Target, a CBM-cenC domain-containing protein from Yokenella regensburgei (possibly a single domain of it): MSTENLIIDGSFAEELVHWRTSSPEYVTIVHNPPGDNYAKIAVGNATGLTQVVPRAAGDYTLTFRSCYVGPNCSVRVWGQNQSGGWEFIIFPNMPVNYNQNIWNTNTFNFNVAEKYTEFKVEFYASYQTTFMFTNVSVTKQ

Starting binder, a 63-residue minibinder: SYMAELQEDLKGMSQEDFDRIQNRAVEISMKHSLVQEDYEKIMYYAIRFKMEVDDAVKLLGLV

In silico complex, binder last:
């Protein structure tokens, strides 16, 4: 078991430096002292915020905190196959929460099969929705 | 939400295929000012029944 967080800057202390998004105009890093920063994805259309974890097969745990979760927000884990394409590993149900003053901790276990060379975590907002999250952590079990 | 209903349908789906479906559904939904529920129905039909997004929109009578 490892307690090392494989996510780099899961609390957005360096804003989006270690994260990727195709639509940075829809992603805001909100400063929330005395707490950690958090990401806010607010879309009329859709965008995701991702980080690739260069670790191979194994059992992992994804943990993050969220406070505002509109409809059609999701967290996803993708495995990269040997052709370089990405396939879903998990796509858990995210309960909605319209109260940004209530923070929930979310924990999801997943297995990365030996056929995948690495995996990535994606936070996604699909259509006319808002997703607020922070404290992203991936640990190997 | 369609994600909760479609867990098994989504297993193993390529990101390329999912993004193509989702991007088209968002595009149509924005063009015709569809409400959130209609967008969700489009996604559900496209994924569950493996139909093109445009065909799902026609089937649902949304445009």
């Amino acid at each position: 078991m490892s307690t090392e967080n494989l996510i780099i800057d899961g609390s957005f202390a360096e804003e989006l430096v270690h994260w990727r998004t195709s639509s940075p105009e829809y992603v805001t890093i909100v400063h929330n002292p005395p707490g950690d920063n958090y990401a806010k994805i607010a879309v009329g259309n859709a965008t995701g915020l991702t980080q690739v974890v260069p670790r191979a097969a194994g059992d992992y745990t994804l943990t993050f905190r969220s406070c505002y979760v509109g409809p059609n927000c999701s967290v996803r884990v993708w495995g990269q196959n040997q052709s370089g394409g990405w396939e879903f590993i998990i796509f858990p149900n995210m309960p909605v929460n319209y109260n940004q003053n209530i923070w929930n901790t979310n924990t999801f276990n997943f297995n990365v099969a030996e056929k995948y060379t690495e995996f990535k975590v994606e936070f996604y907002a699909s259509y006319q929705t808002t997703f607020m999250f922070t404290n992203v952590s991936v640990t190997k079990q | 939400s369609y994600m909760a209903e479609l867990q098994e349908d989504l297993k193993g789906m390529s990101q390329e295929d999912f993004d193509r479906i989702q991007n088209r559904a968002v595009e149509i939904s924005m063009k015709h000012s569809l409400v959130q529920e209609d967008y969700e129905k489009i996604m559900y039909y496209a994924i569950r029944f493996k139909m093109e997004v445009d065909d799902a929109v026609k089937l649902l009578g949304l445009v």

The site on the target comprised strand residues, including R76, W78, W86, F88, K120 and Y124, and loop residues, including N45, A46, P71, N72, F91, S126 and Y127. The binder's first helix lay against F88 and F91, its second ran from W86 to Y127, and its third met P71, N72 and Y127.

All structures and binding effects came from computational models, and none was measured. Substitutions refer to the binder, and each design was compared with its parent, the best design up to that point.

## Design 1

G12Y/V26L was expected to reduce affinity greatly. Binder G12 had only grazed target E87 and F88 from a loop, while V26, on helix 2, rested against N45 and Y127. No reliable pose emerged. Losing glycine's flexibility or crowding position 26 could each have been responsible.

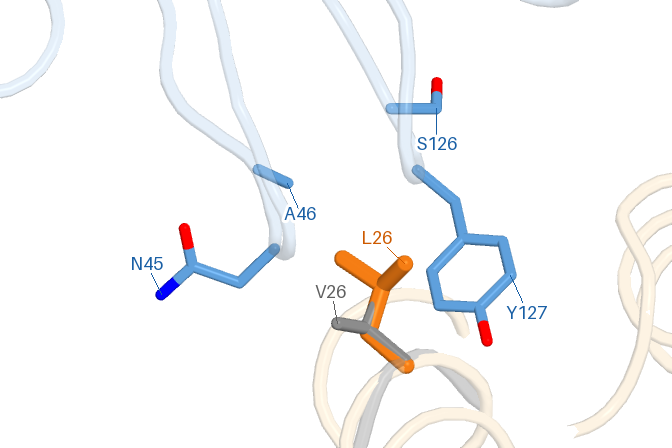
V26L overlaid on the parent's pose near target N45, A46, S126 and Y127, with the old side chain gray, the new one orange and target residues blue. Each close-up shows one of several predicted models, with close polar atoms joined by dashes; the text goes by what most predictions agree on, which may be fewer bonds.

## Design 2

G12Q/Y39E gave a much poorer predicted binder. Y39, on helix 3, had lain against target N72, S126 and Y127. Glutamate put a charge in place of that ring, but the loop glycine was again replaced, and the uncertain pose left the cause open.

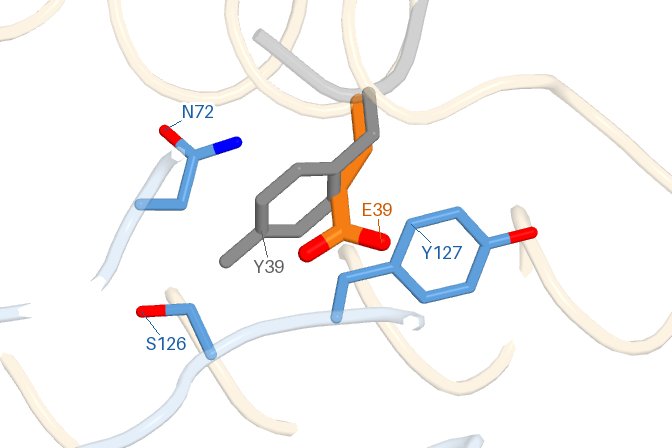
Y39E overlaid on the parent's pose near target N72, S126 and Y127.

## Design 3

With Q22S/L34T, the modelled interaction became weaker. Q22, on helix 2, had hydrogen-bonded to target Y124 and S126, and loop residue L34 had bonded to Y127 through its backbone. Serine was probably too short to reproduce the glutamine's contacts, although no dependable pose confirmed this.

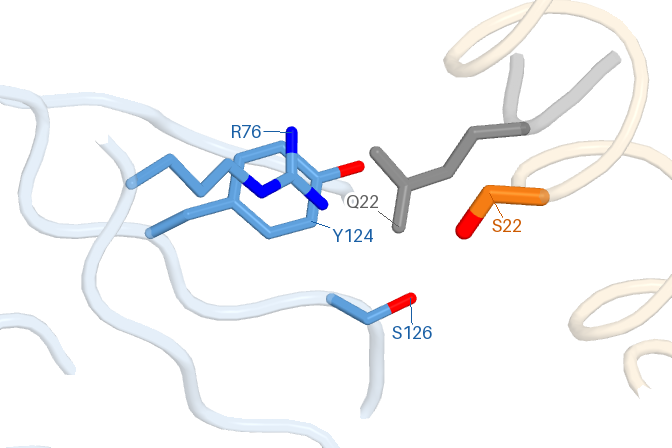
Q22S with target R76, Y124 and S126.

## Design 4

Q7L/Y39L sharply reduced predicted affinity, and the binder could not be placed with confidence. Q7, on helix 1, had hydrogen-bonded to the backbone of target F91. Leucine side chains cannot form hydrogen bonds, so both positions lost polar groups, and either loss might have mattered.

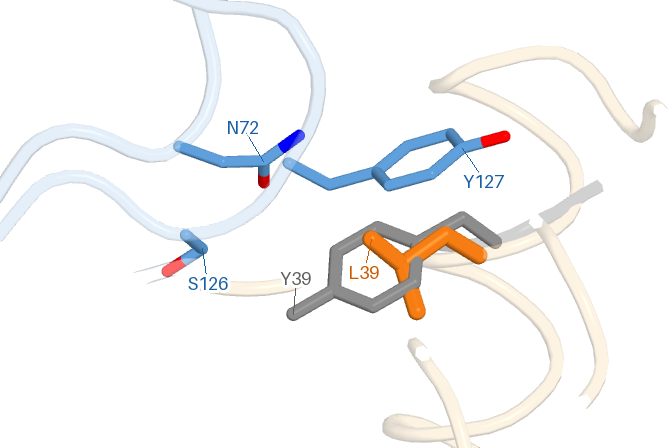
Y39L overlaid on the parent's pose near target N72, S126 and Y127.

## Design 5

L34M/Y39I was also a far poorer predicted binder, with no trustworthy pose. Methionine could in principle have kept the backbone bond from position 34 to target Y127. Suspicion therefore fell more on isoleucine, a branched, nonpolar residue placed beside the polar N72 and S126.

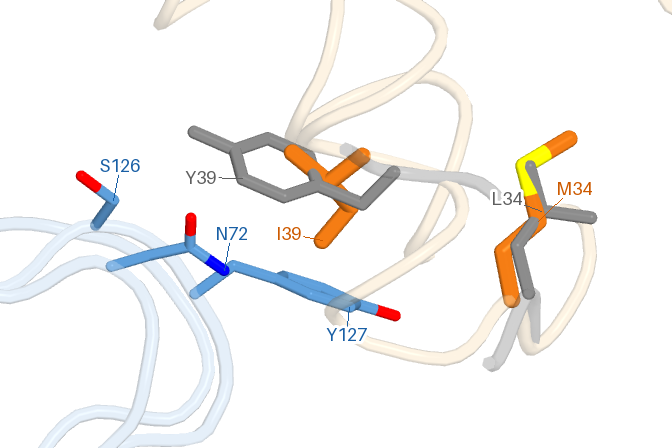
L34M/Y39I overlaid on the parent's pose near target N72, S126 and Y127.

## Design 6

The modelled interaction weakened greatly with M13Y/Y39S. Loop residue M13 had touched target F88 and formed a backbone-to-backbone hydrogen bond with it. Tyrosine added bulk there, while serine removed most of the side chain at 39. The pose was too uncertain to separate these effects.

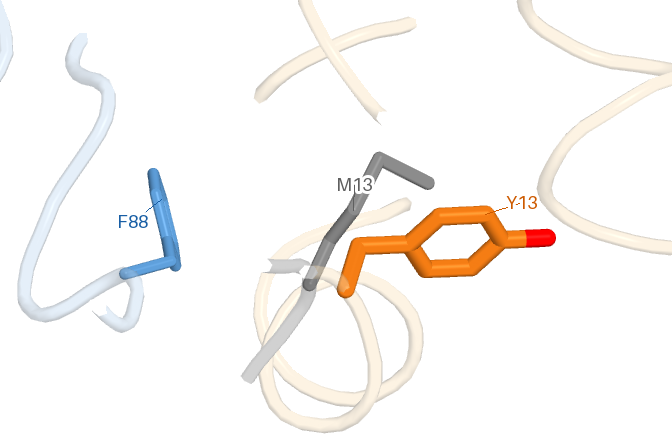
M13Y with target F88.

## Design 7

S14I/S29F left predicted affinity about unchanged. Loop position 14 remained marginal to target W78, W86 and E87. On helix 2, F29 gave up serine's contacts with Y127 and only brushed N72. Some packing elsewhere disappeared, but binder D19 gained a salt bridge to target R76 and Q15 a hydrogen bond to E122, perhaps offsetting the losses.

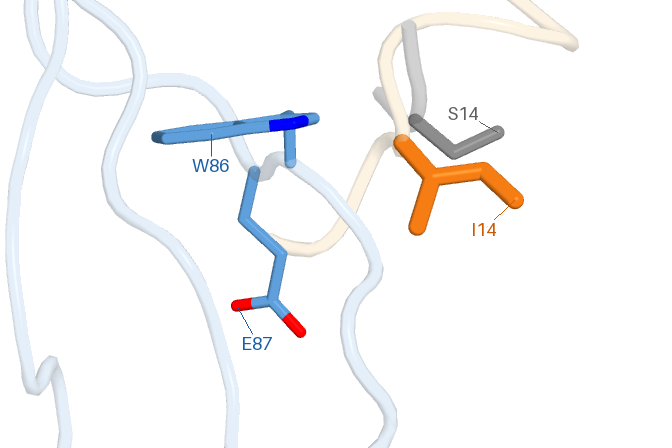
S14I with target W86 and E87.

## Design 8

Q22E/Y39Q was expected to enhance affinity greatly, and it became the parent. E22 kept the hydrogen bond and packing with target Y124, and exchanged the bond to S126 for a salt bridge with R76. Q39 stayed against Y127 and added hydrogen bonds to N72 and S126. Nearby, binder V26 shifted from target N45 to A46, and Q36 gained packing on N72 and Y127.

Both substitutions made chemical sense: a carboxylate faced an arginine, and an amide faced polar loop residues. Their separate contributions were not resolved.

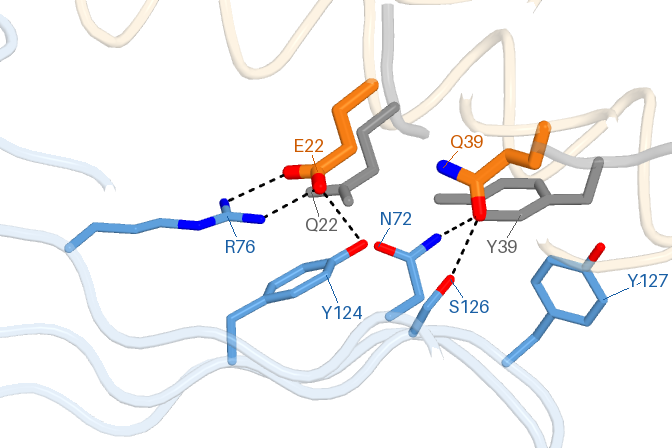
Q22E/Y39Q with target N72, R76, Y124, S126 and Y127.

## Design 9

M3L/L10F made no appreciable difference to the modelled interaction and was not retained. On helix 1, L3 still lay against target F91, and F10 against F88 and F91. This aromatic patch seemed to accept more than one hydrophobic shape.

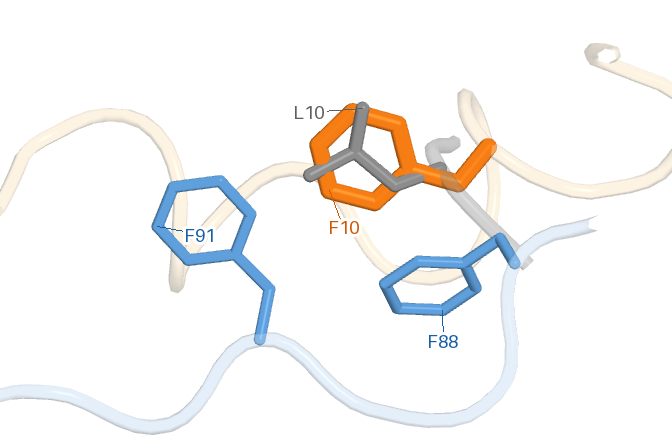
L10F with target F88 and F91.

## Design 10

L10Y/Q39K produced a much poorer predicted binder. Y10 preserved the contacts with target F88 and F91, while K39 kept S126 and Y127 but lost the hydrogen bond to N72. Since a ring had been tolerated at 10, lysine was the likelier cause, though tyrosine's hydroxyl could also have been costly.

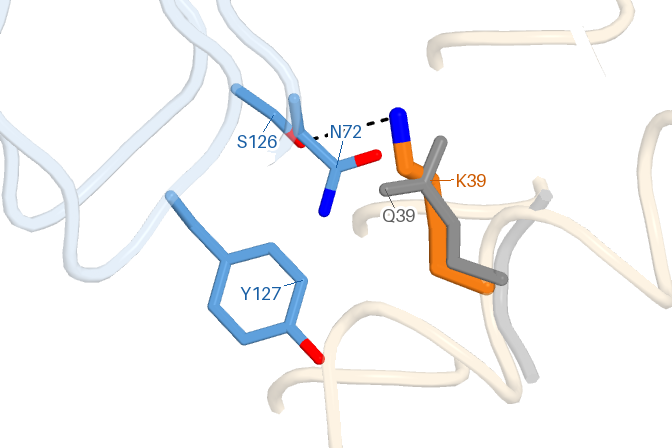
Q39K with target N72, S126 and Y127.

## Design 11

Predicted affinity fell steeply with Q7I/Q39V. I7 and V39 still touched target F91 and Y127, respectively, but the hydrogen bonds to the F91 backbone, N72 and S126 were gone. Binder E40 also left N72. Nonpolar contact apparently could not replace the amides at one or both positions.

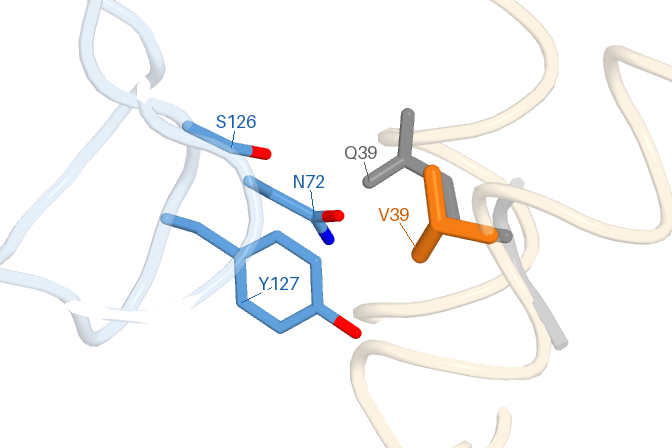
Q39V with target N72, S126 and Y127.

## Design 12

K11R/E22K made the modelled interaction far weaker and yielded no reliable pose. The first change conserved the charge of a loop residue that scarcely reached target F88. The second put a positive charge where glutamate had paired with target R76, making repulsion the more plausible explanation.

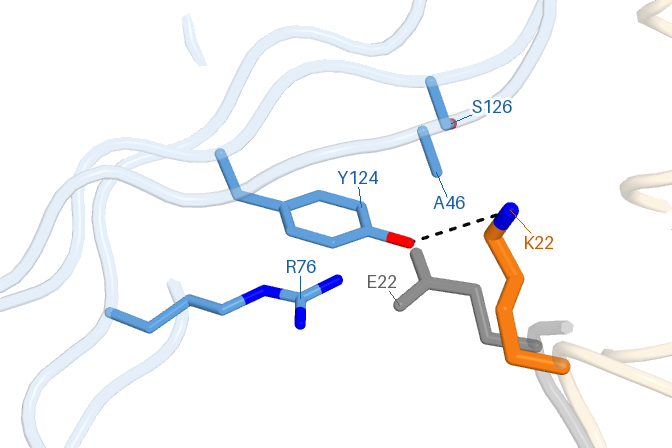
E22K with target A46, R76, Y124 and S126.

## Design 13

A large loss of affinity was predicted for M3I/F18A. F18, on helix 2, had nestled among target R76, W78 and F91, and M3 had touched F91. Although the new pose was uncertain, removing the ring probably left a gap, a more drastic change than exchanging hydrophobic residues at 3.

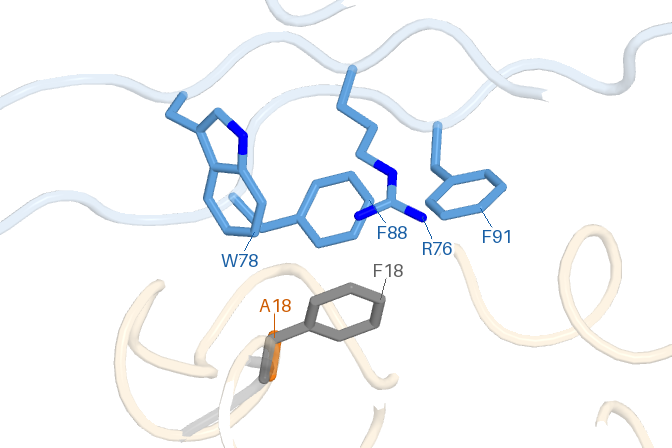
F18A overlaid on the parent's pose near target R76, W78, F88 and F91.

## Design 14

V26I/M30F was a considerably poorer predicted binder. On helix 2, I26 lost valine's close fit against target A46 and Y127, while F30 still met Y127. Binder S29 and L34 lost their contacts with Y127, and Q36 its hydrogen bond to N72. The added bulk may have displaced the binder from this part of the site.

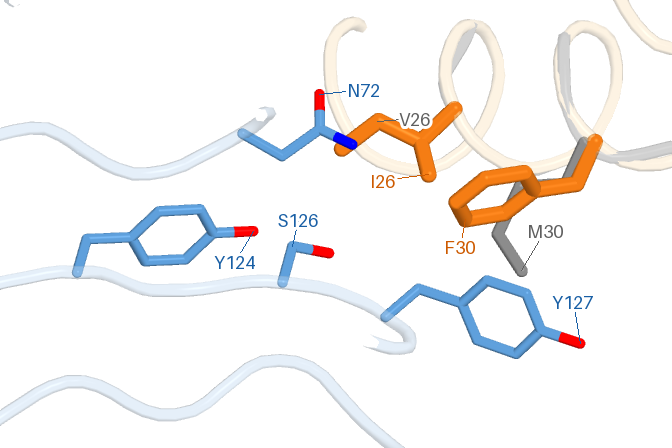
V26I/M30F near target N72, Y124, S126 and Y127, with the parent overlaid on the new pose.

## Design 15

K11A/E40F was expected to reduce affinity substantially. Position 11 remained peripheral, but F40, on helix 3, made only glancing contact with target N72, against which glutamate had rested. Binder Q36 lost its hydrogen bonds to N72 and the Y127 backbone, and V26 left A46, suggesting that the disturbance spread to neighbouring contacts.

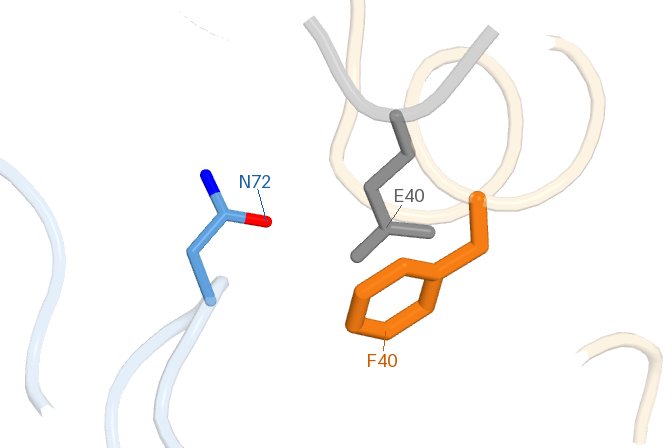
E40F with target N72.

## Design 16

With E8D/Q36H, the modelled interaction became stronger, and both substitutions were carried forward. Position 8, on helix 1, had no persistent target contact before or after. H36, on helix 3, retained the packing against target P71, N72 and Y127 and the hydrogen bond to the Y127 backbone, but lost the bond to N72. A flat, polar ring may have fitted well here, although the contacts alone did not explain the gain.

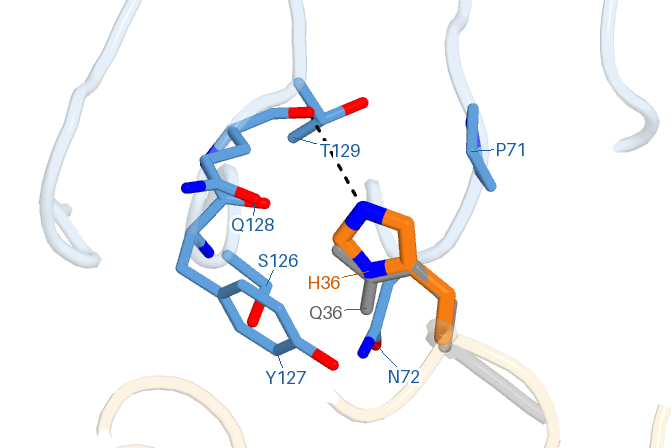
Q36H with target P71, N72, S126, Y127, Q128 and T129.

## Design 17

E5L/K11L lowered predicted affinity. L5, on helix 1, stayed clear of the target, while L11 gained contact with target I89. Binder Q39 formed a hydrogen bond to S126 that this parent lacked, but V26 lost its packing on Y127. That loss, or the replacement of charged surface residues with leucines, may have outweighed the gains.

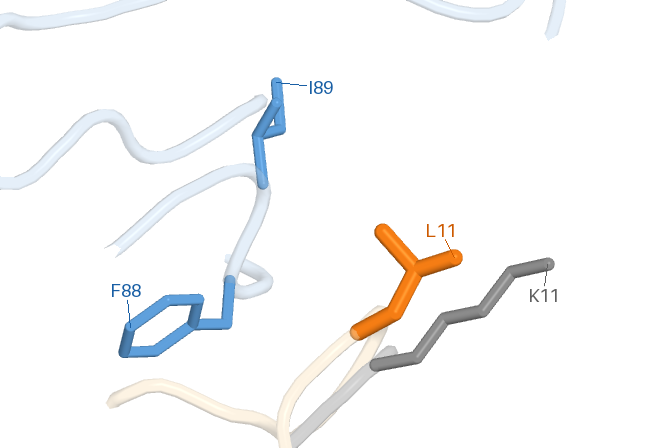
K11L with target F88 and I89.

## Design 18

Q15G/E22Y gave a far poorer predicted binder with no dependable pose. Q15, on helix 2, had lain against target W78 and W86 and hydrogen-bonded to K120 and the W86 backbone. Glycine removed its side chain and tends to destabilize helices, while tyrosine removed the charge that paired with R76. Either change could have sufficed.

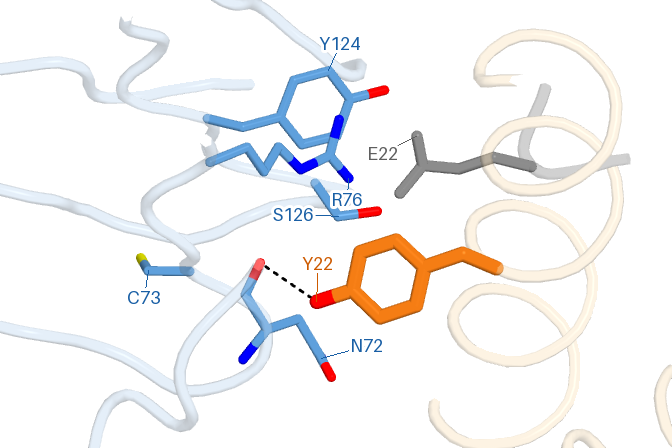
E22Y with target N72, C73, R76, Y124 and S126.

## The resulting binder

The best design was design 16, which carried E8D/Q22E/Q36H/Y39Q. It was a much better predicted binder than the starting sequence, and its interface was modelled with confidence.

Final sequence: SYMAELQDDLKGMSQEDFDRIENRAVEISMKHSLVHEDQEKIMYYAIRFKMEVDDAVKLLGLV

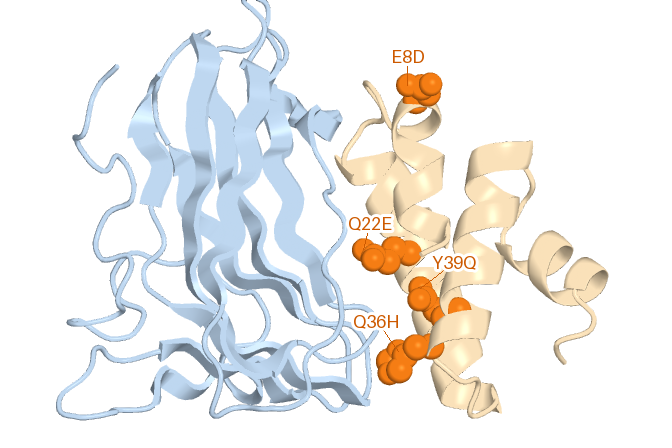
The whole final complex, with the target pale blue, the binder pale orange and side chains that differ from the start shown as orange spheres.

Because substitutions were made in pairs, preferences at single positions remained inferences. The predictions favored glutamate at binder position 22, pairing with target R76 and bonding to Y124, together with glutamine at 39, bonding to N72 and lying against Y127. Histidine at 36, alongside aspartate at 8, suited the surface formed by P71, N72 and Y127. Target Y127 was further enclosed by binder V26, S29 and M30 and by backbone hydrogen bonds from L34 and V35.

Across the rest of the site, the predictions favored hydrophobic residues at binder positions 3, 10 and 18 against target F91 and its aromatic neighbours, with some latitude at 3 and 10. They also favored keeping Q7 and Q15 for their combined packing and hydrogen bonding, and the M13 backbone paired with target F88. The changes to avoid, on this computed evidence, were replacing G12, truncating Q15 or F18, placing a short, positive or aromatic residue at 22, enlarging 26 and 30, and introducing phenylalanine at 40 or a charged, aliphatic or very small residue at 39.